Designing a nanobody against a DUF3870 domain-containing protein

The target is a DUF3870 domain-containing protein from Fusobacteriaceae.

Target sequence: MGKSVLVTGYSKVPAKTSAADIYSVMGICMEIDVESGYILEADCTLVTELSKNYVIGLLKGENINDIAALEEKFRKGYQGSAKKALVTGMKICHDRYLKALQNRKALEEETI

Starting nanobody, numbered sequentially along the chain: EVQLVESGGGLVQAGGSLRLSCVASGITFEDNILAWYRQPPGNERDWVATIGESVAAYADSVKGRFTVSRDNAKNTLYLQMNSLEPEDTATYYCWDIDNNIWGQGTLVTVSS

Modelled complex:
Amino acid sequence: MGKSVLVTGYSKVPAKTSAADIYSVMGICMEIDVESGYILEADCTLVTELSKNYVIGLLKGENINDIAALEEKFRKGYQGSAKKALVTGMKICHDRYLKALQNRKALEEETI
Amino acid sequence: EVQLVESGGGLVQAGGSLRLSCVASGITFEDNILAWYRQPPGNERDWVATIGESVAAYADSVKGRFTVSRDNAKNTLYLQMNSLEPEDTATYYCWDIDNNIWGQGTLVTVSS
């Protein structure tokens, strides 16, 4: 247990309720094997199952640390208006993965 | 103005070592996520290593042989390459992922 981490890359807080403006959130969620960086599972905030499954297919099995390969897959394959937001969410996931890896190594060094 | 300049490439025998450097000018690396990529002759760019603030990740093909490091005081990213193999022959690029700036590359040739 514990060899994976769940990271999220959302650009805005989803909200909303009665009185205020609604902010749309576009993003990606990934379960990543911490040691290797391979993406085990992914999801995104796209609405249709076809588009969600397509984006999941671009990500699953790839290495989050090879961000250039992932960007290229989006550039070639995803021609929707959400492309920039999804790429941004993916880069946030990468940053959070690296921070999670750093925190895990720091915790492993603690001795009580 | 803003540029990354790699150096340290050259011709080396199999089993040898090289240390690549990538110096930024016009910007500072700070906490940016940085990476090394390589492009073998006639092939696409392949991911080599990525480094965040203090933690690094490596492609399977270079684990145990290559070490990425950074010295923010010198605004420099390093790649120490040991136990070089002919398959490591490529042009090596550094990339500041957060600013999306690539270096111009340094050629490494490993002879058998």

Plausible as they may seem, all structures and binding outcomes here are computed, not measured.

1. The starting design, the first incumbent, has no reliable modelled position on the target. What does F29I+V55S, in CDR1 and CDR2, do? The mutant is predicted to bind more weakly. Its placement is also uncertain, so contacts cannot explain the loss.

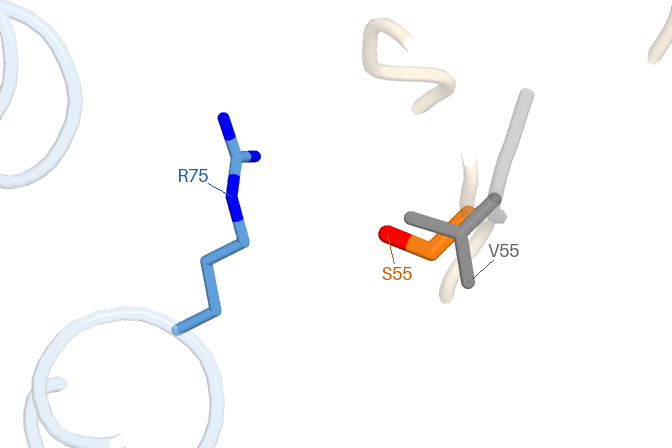
V55S near target Arg75, with the old binder overlaid on the new pose; old side chains are gray, new ones orange and target residues blue. Throughout, dashed lines are the polar contacts of just the one model drawn; the text counts only contacts that most of the models share.

2. Binder Thr50, in CDR2, has no known partner. How does the greasier T50L fare? It scores below the incumbent. Neither design docks convincingly, leaving the cause open.

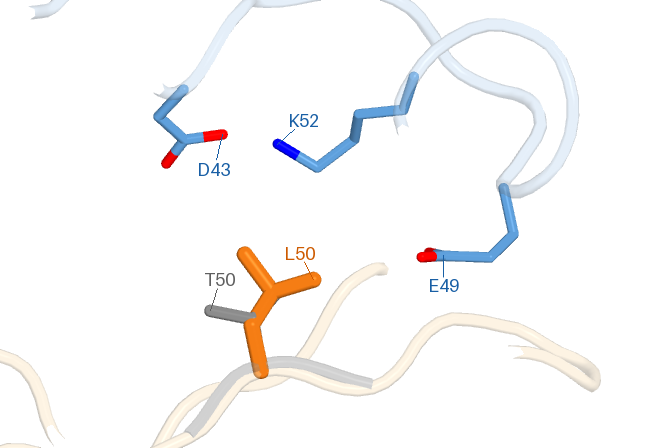
T50L overlaid in the mutant's pose, near target Asp43, Glu49 and Lys52.

3. What about D31G+G52Y, which removes a CDR1 charge and adds a CDR2 ring, both at sites without established contacts? This mutant is a poorer predicted binder. It remains unplaced, and neither mutation can be blamed individually.

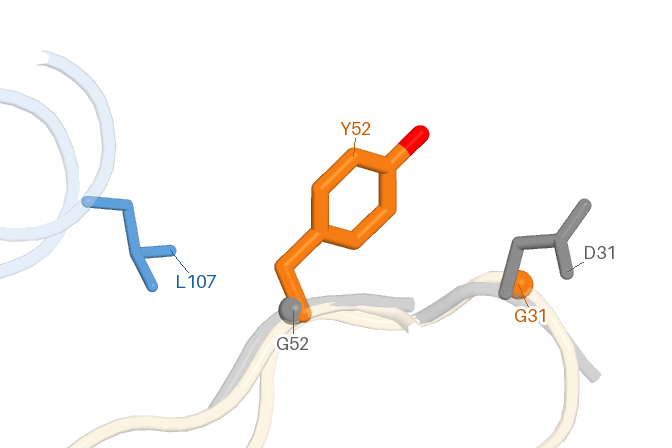
D31G+G52Y overlaid in the mutant's pose, near target Leu107.

4. Binder Ala57, in CDR2, likewise lacks a defined partner. What follows from A57P? The mutant is predicted to bind far more tightly and becomes the incumbent. A credible pose emerges, with Pro57 against target Asn65, Leu98 and Leu101. Its nonpolar ring probably suits the leucines, and may also stiffen the backbone in a useful shape.

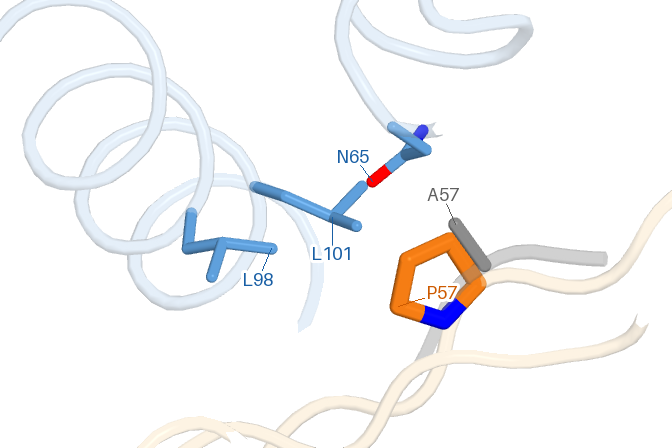
A57P with target Asn65, Leu98 and Leu101.

5. Binder Glu53 (CDR2) grazes target Gln102, and binder Ile97 (CDR3) grazes target His94. How does E53R+I97L compare? It scores far below the incumbent, and the pose becomes unreliable. Either the charge reversal or the altered branching could be responsible; such faint contacts do not explain so large a loss.

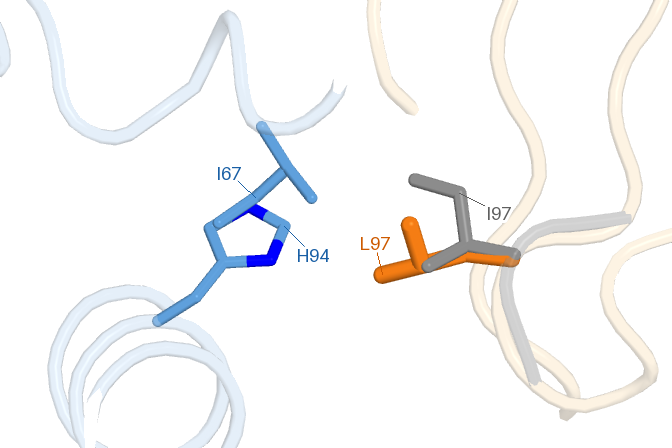
I97L overlaid in the earlier pose, with target Ile67 and His94.

6. Binder Thr50 lightly touches target Asn65, His94 and Leu98, while Pro57 rests on Asn65 and the two leucines. What is the effect of T50D+P57G? The pair is predicted to be severely damaging, and docking is no longer dependable. Glycine gives up the ring and its rigidity, while aspartate brings charge near a leucine; both may contribute.

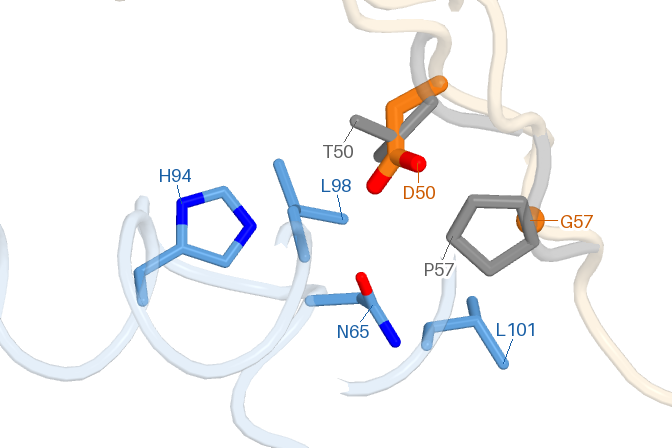
T50D+P57G overlaid in the earlier pose, with target Asn65, His94, Leu98 and Leu101.

7. Binder Val55 lies against Leu101, Gln102 and Lys105 on a target helix. What happens with V55G? Predicted binding is much weaker, with no trustworthy pose. This lone mutation suggests that valine's nonpolar bulk, or its restraint on the loop, helps hold CDR2 against the helix.

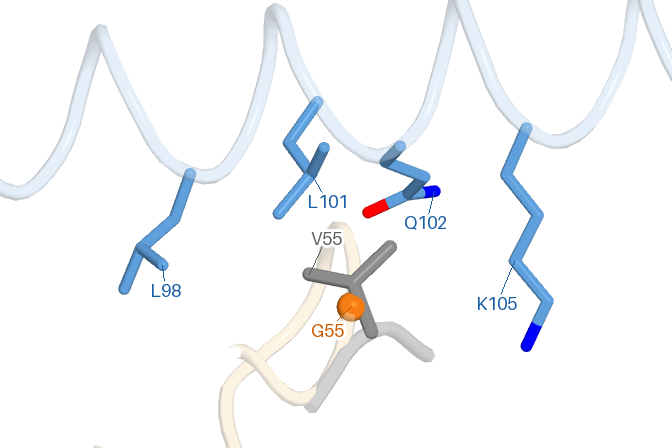
V55G overlaid in the earlier pose, with target Leu98, Leu101, Gln102 and Lys105.

8. In CDR3, binder Trp95 covers target Ile67 and Ala68, while binder Asp98 has no lasting partner. Where does W95L+D98T land? It is a better predicted binder and takes over as incumbent. Yet Leu95 only skims Ala68, Thr98 makes no consistent contact, and binder Ile33 loses touch with target Asp95. Contacts do not explain the gain. Shedding a negative charge might help, but the mutations are not tested separately.

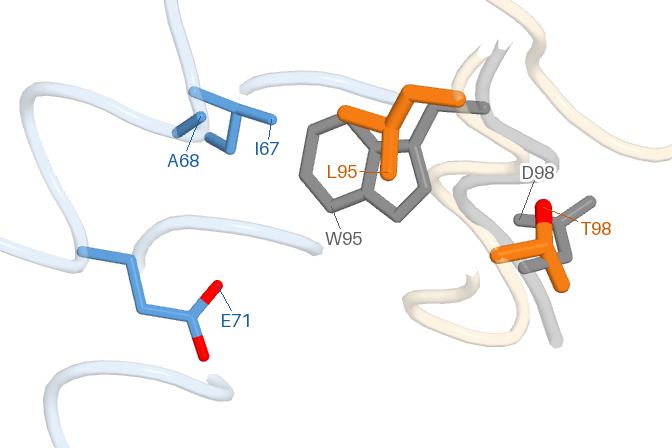
W95L+D98T with target Ile67, Ala68 and Glu71.

9. Binder Pro57 still sits against target Asn65, Leu98 and Leu101. What does the polar replacement P57N do? The mutant is predicted to bind more weakly. It adopts another pose, where Asn57 nestles against target Ser36 and Tyr38, hydrogen-bonding to the former's backbone and to the latter. These bonds apparently cannot make up for proline's fit against the leucines.

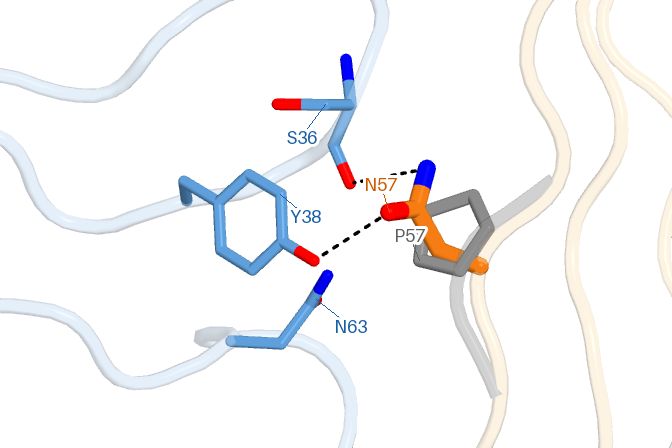
P57N overlaid in the mutant's pose, with target Ser36, Tyr38 and Asn63.

10. Binder Asn100, in CDR3, just reaches target Glu71. Does N100G change anything? It is predicted to be tolerated, scoring about level with the incumbent, which stays. Gly100 has no persistent contact, so the original touch probably contributes little.

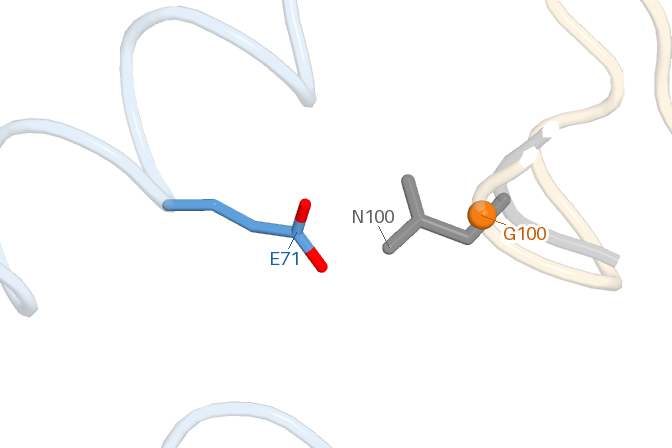
N100G with target Glu71.

11. How does N100S, putting a small hydroxyl side chain at that same site by target Glu71, perform? Predicted binding is essentially unchanged, and the mutation is not kept. Ser100 hydrogen-bonds to target Lys91, and binder Ile33 regains target Asp95. A peripheral hydrogen bond may do little more than replace one with water.

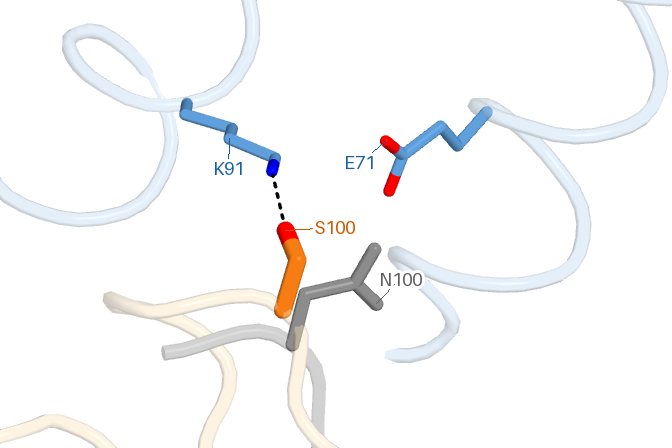
N100S with target Glu71 and Lys91.

12. Binder Gly52 has no stable contact with the target. What comes of G52R? The mutant scores far below the incumbent. Arg52 forms a salt bridge with target Glu31, but in a different pose. A long, charged side chain may be a poor match for the original site, and the new bridge does not appear to compensate.

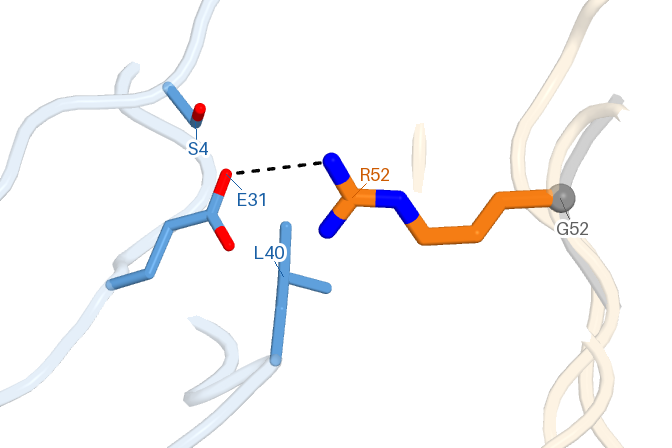
G52R overlaid in the mutant's pose, with target Ser4, Glu31 and Leu40.

13. Binder Thr50 brushes target Asn65 and His94, and Val55 now leans on Leu98, Leu101 and Gln102. How does T50R+V55R fare? It is a far poorer predicted binder, with no convincing placement. Arginines may crowd this partly nonpolar surface or be repelled by target Lys105, though their separate effects are unknown.

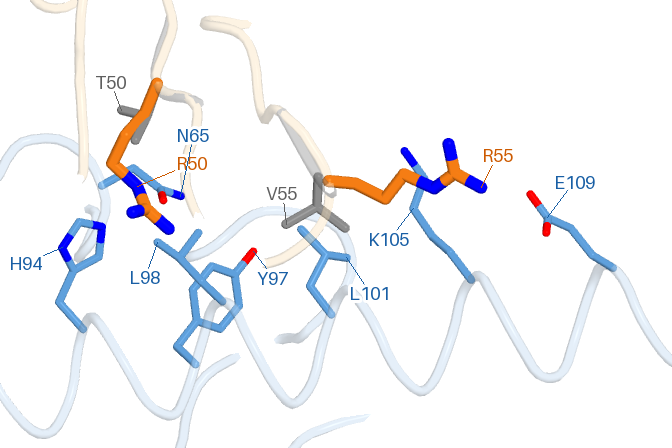
T50R+V55R overlaid in the earlier pose, with target residues including Asn65, His94, Leu98, Leu101 and Lys105.

14. Binder Ile33 (CDR1) presses on target Leu98, and Ser54 (CDR2) hydrogen-bonds to target Gln102. What does I33T+S54K yield? The pair is predicted to be roughly neutral, so the incumbent stands. Thr33 only glances off target His94 and Leu98, while Lys54 lies along Gln102 without the hydrogen bond. Both sites may be forgiving, or the effects may cancel.

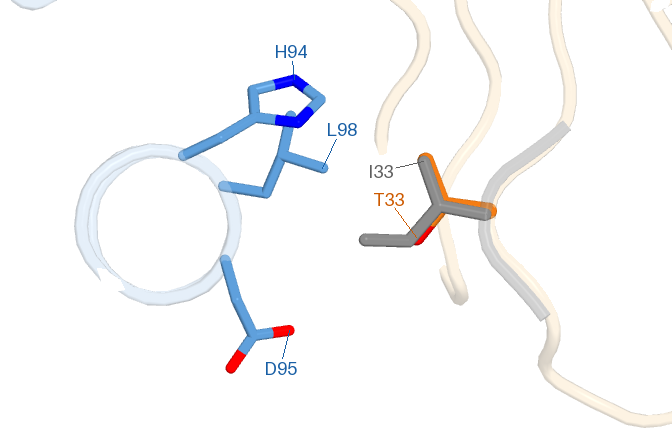
I33T with target His94, Asp95 and Leu98.

15. Binder Gly52 lacks a partner, and Leu95 has only slight contact with target Ala68. What is the result of G52Y+L95W? The mutant is predicted to bind more tightly and becomes the incumbent. Tyr52 settles on target Leu98, and the restored Trp95 covers Ile67 and Ala68. The backbone of binder Ser54 gains hydrogen bonds to target Gln102 and Lys105, and Val55 reaches Lys105, although binder Trp102 loses Ala68. Burying nonpolar surface under aromatic rings is a likely benefit, but neither mutation can claim it alone. G52Y also appears in the weaker mutant 3, which lacks Pro57, so context may matter.

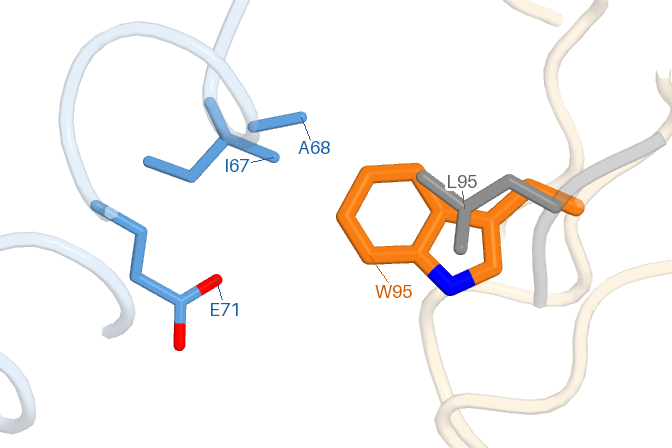
L95W with target Ile67, Ala68 and Glu71.

16. Neither Asp31 nor Asn100 of the binder now keeps a contact with the target. What does D31G+N100D do? It scores about the same as the incumbent, which is retained. The replacements also go without partners, consistent with both positions lying outside the main interface.

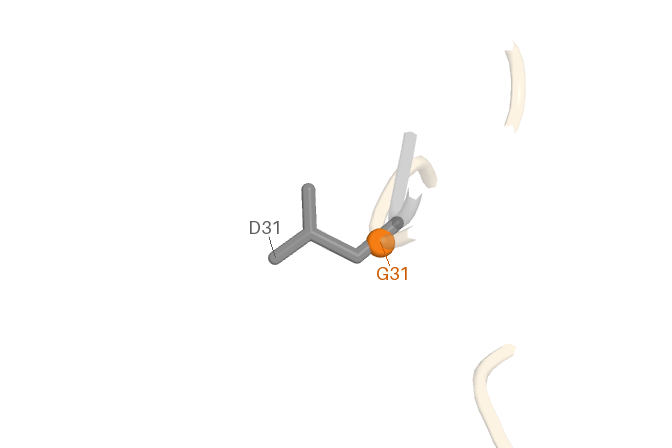
D31G, with no target residue close enough to be drawn.

The best design is mutant 15, which carries G52Y+A57P+D98T, with Trp95 back as it began. It has a confidently modelled interface and is predicted to bind far more tightly than the starting design.

Final sequence: EVQLVESGGGLVQAGGSLRLSCVASGITFEDNILAWYRQPPGNERDWVATIYESVAPYADSVKGRFTVSRDNAKNTLYLQMNSLEPEDTATYYCWDITNNIWGQGTLVTVSS

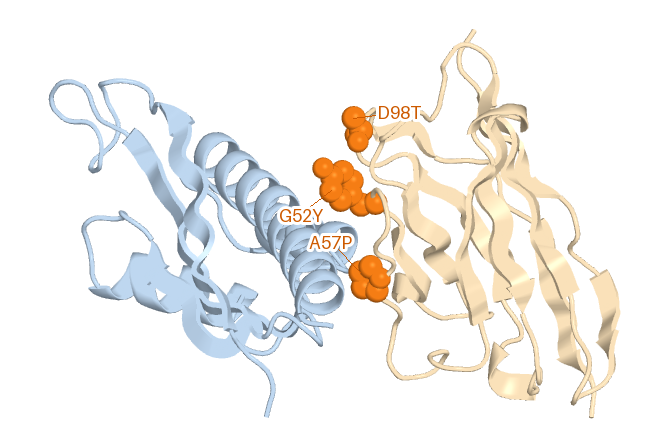
The final complex, with the target pale blue, the binder pale orange and side chains that differ from the start as orange spheres.

The predictions favor a binder that covers two neighboring target patches with largely nonpolar side chains. On the helix bearing target Leu98, Leu101, Gln102 and Lys105, the best-supported choices are binder Pro57, which also touches target Asn65, and a compact hydrophobic residue such as Val55. Binder Tyr52 and Ile33 cover Leu98, while Ser54 hydrogen-bonds to Gln102 and, through its backbone, to Lys105.

At the other patch, binder Trp95 covers target Ile67 and Ala68, and Ile97 adds to the cover on Ile67, though leucine at 95 is workable. The framework contributes too, untested by mutation: binder Tyr37 hydrogen-bonds to target Asp66 and the backbone of Ile67 and Ala68, Trp47 rests on Asn65 and Asp66, and Asp60 hydrogen-bonds to Tyr38.

The predictions disfavor glycine at binder position 55, asparagine at 57 and arginine at 52. Charge at 50 and arginine at 53 or 55 are suspect, but appear only in paired mutations. Position 100, and probably 31, can vary with little predicted effect. A new hydrogen bond or salt bridge is no reason to give up the nonpolar fit against the target's leucines.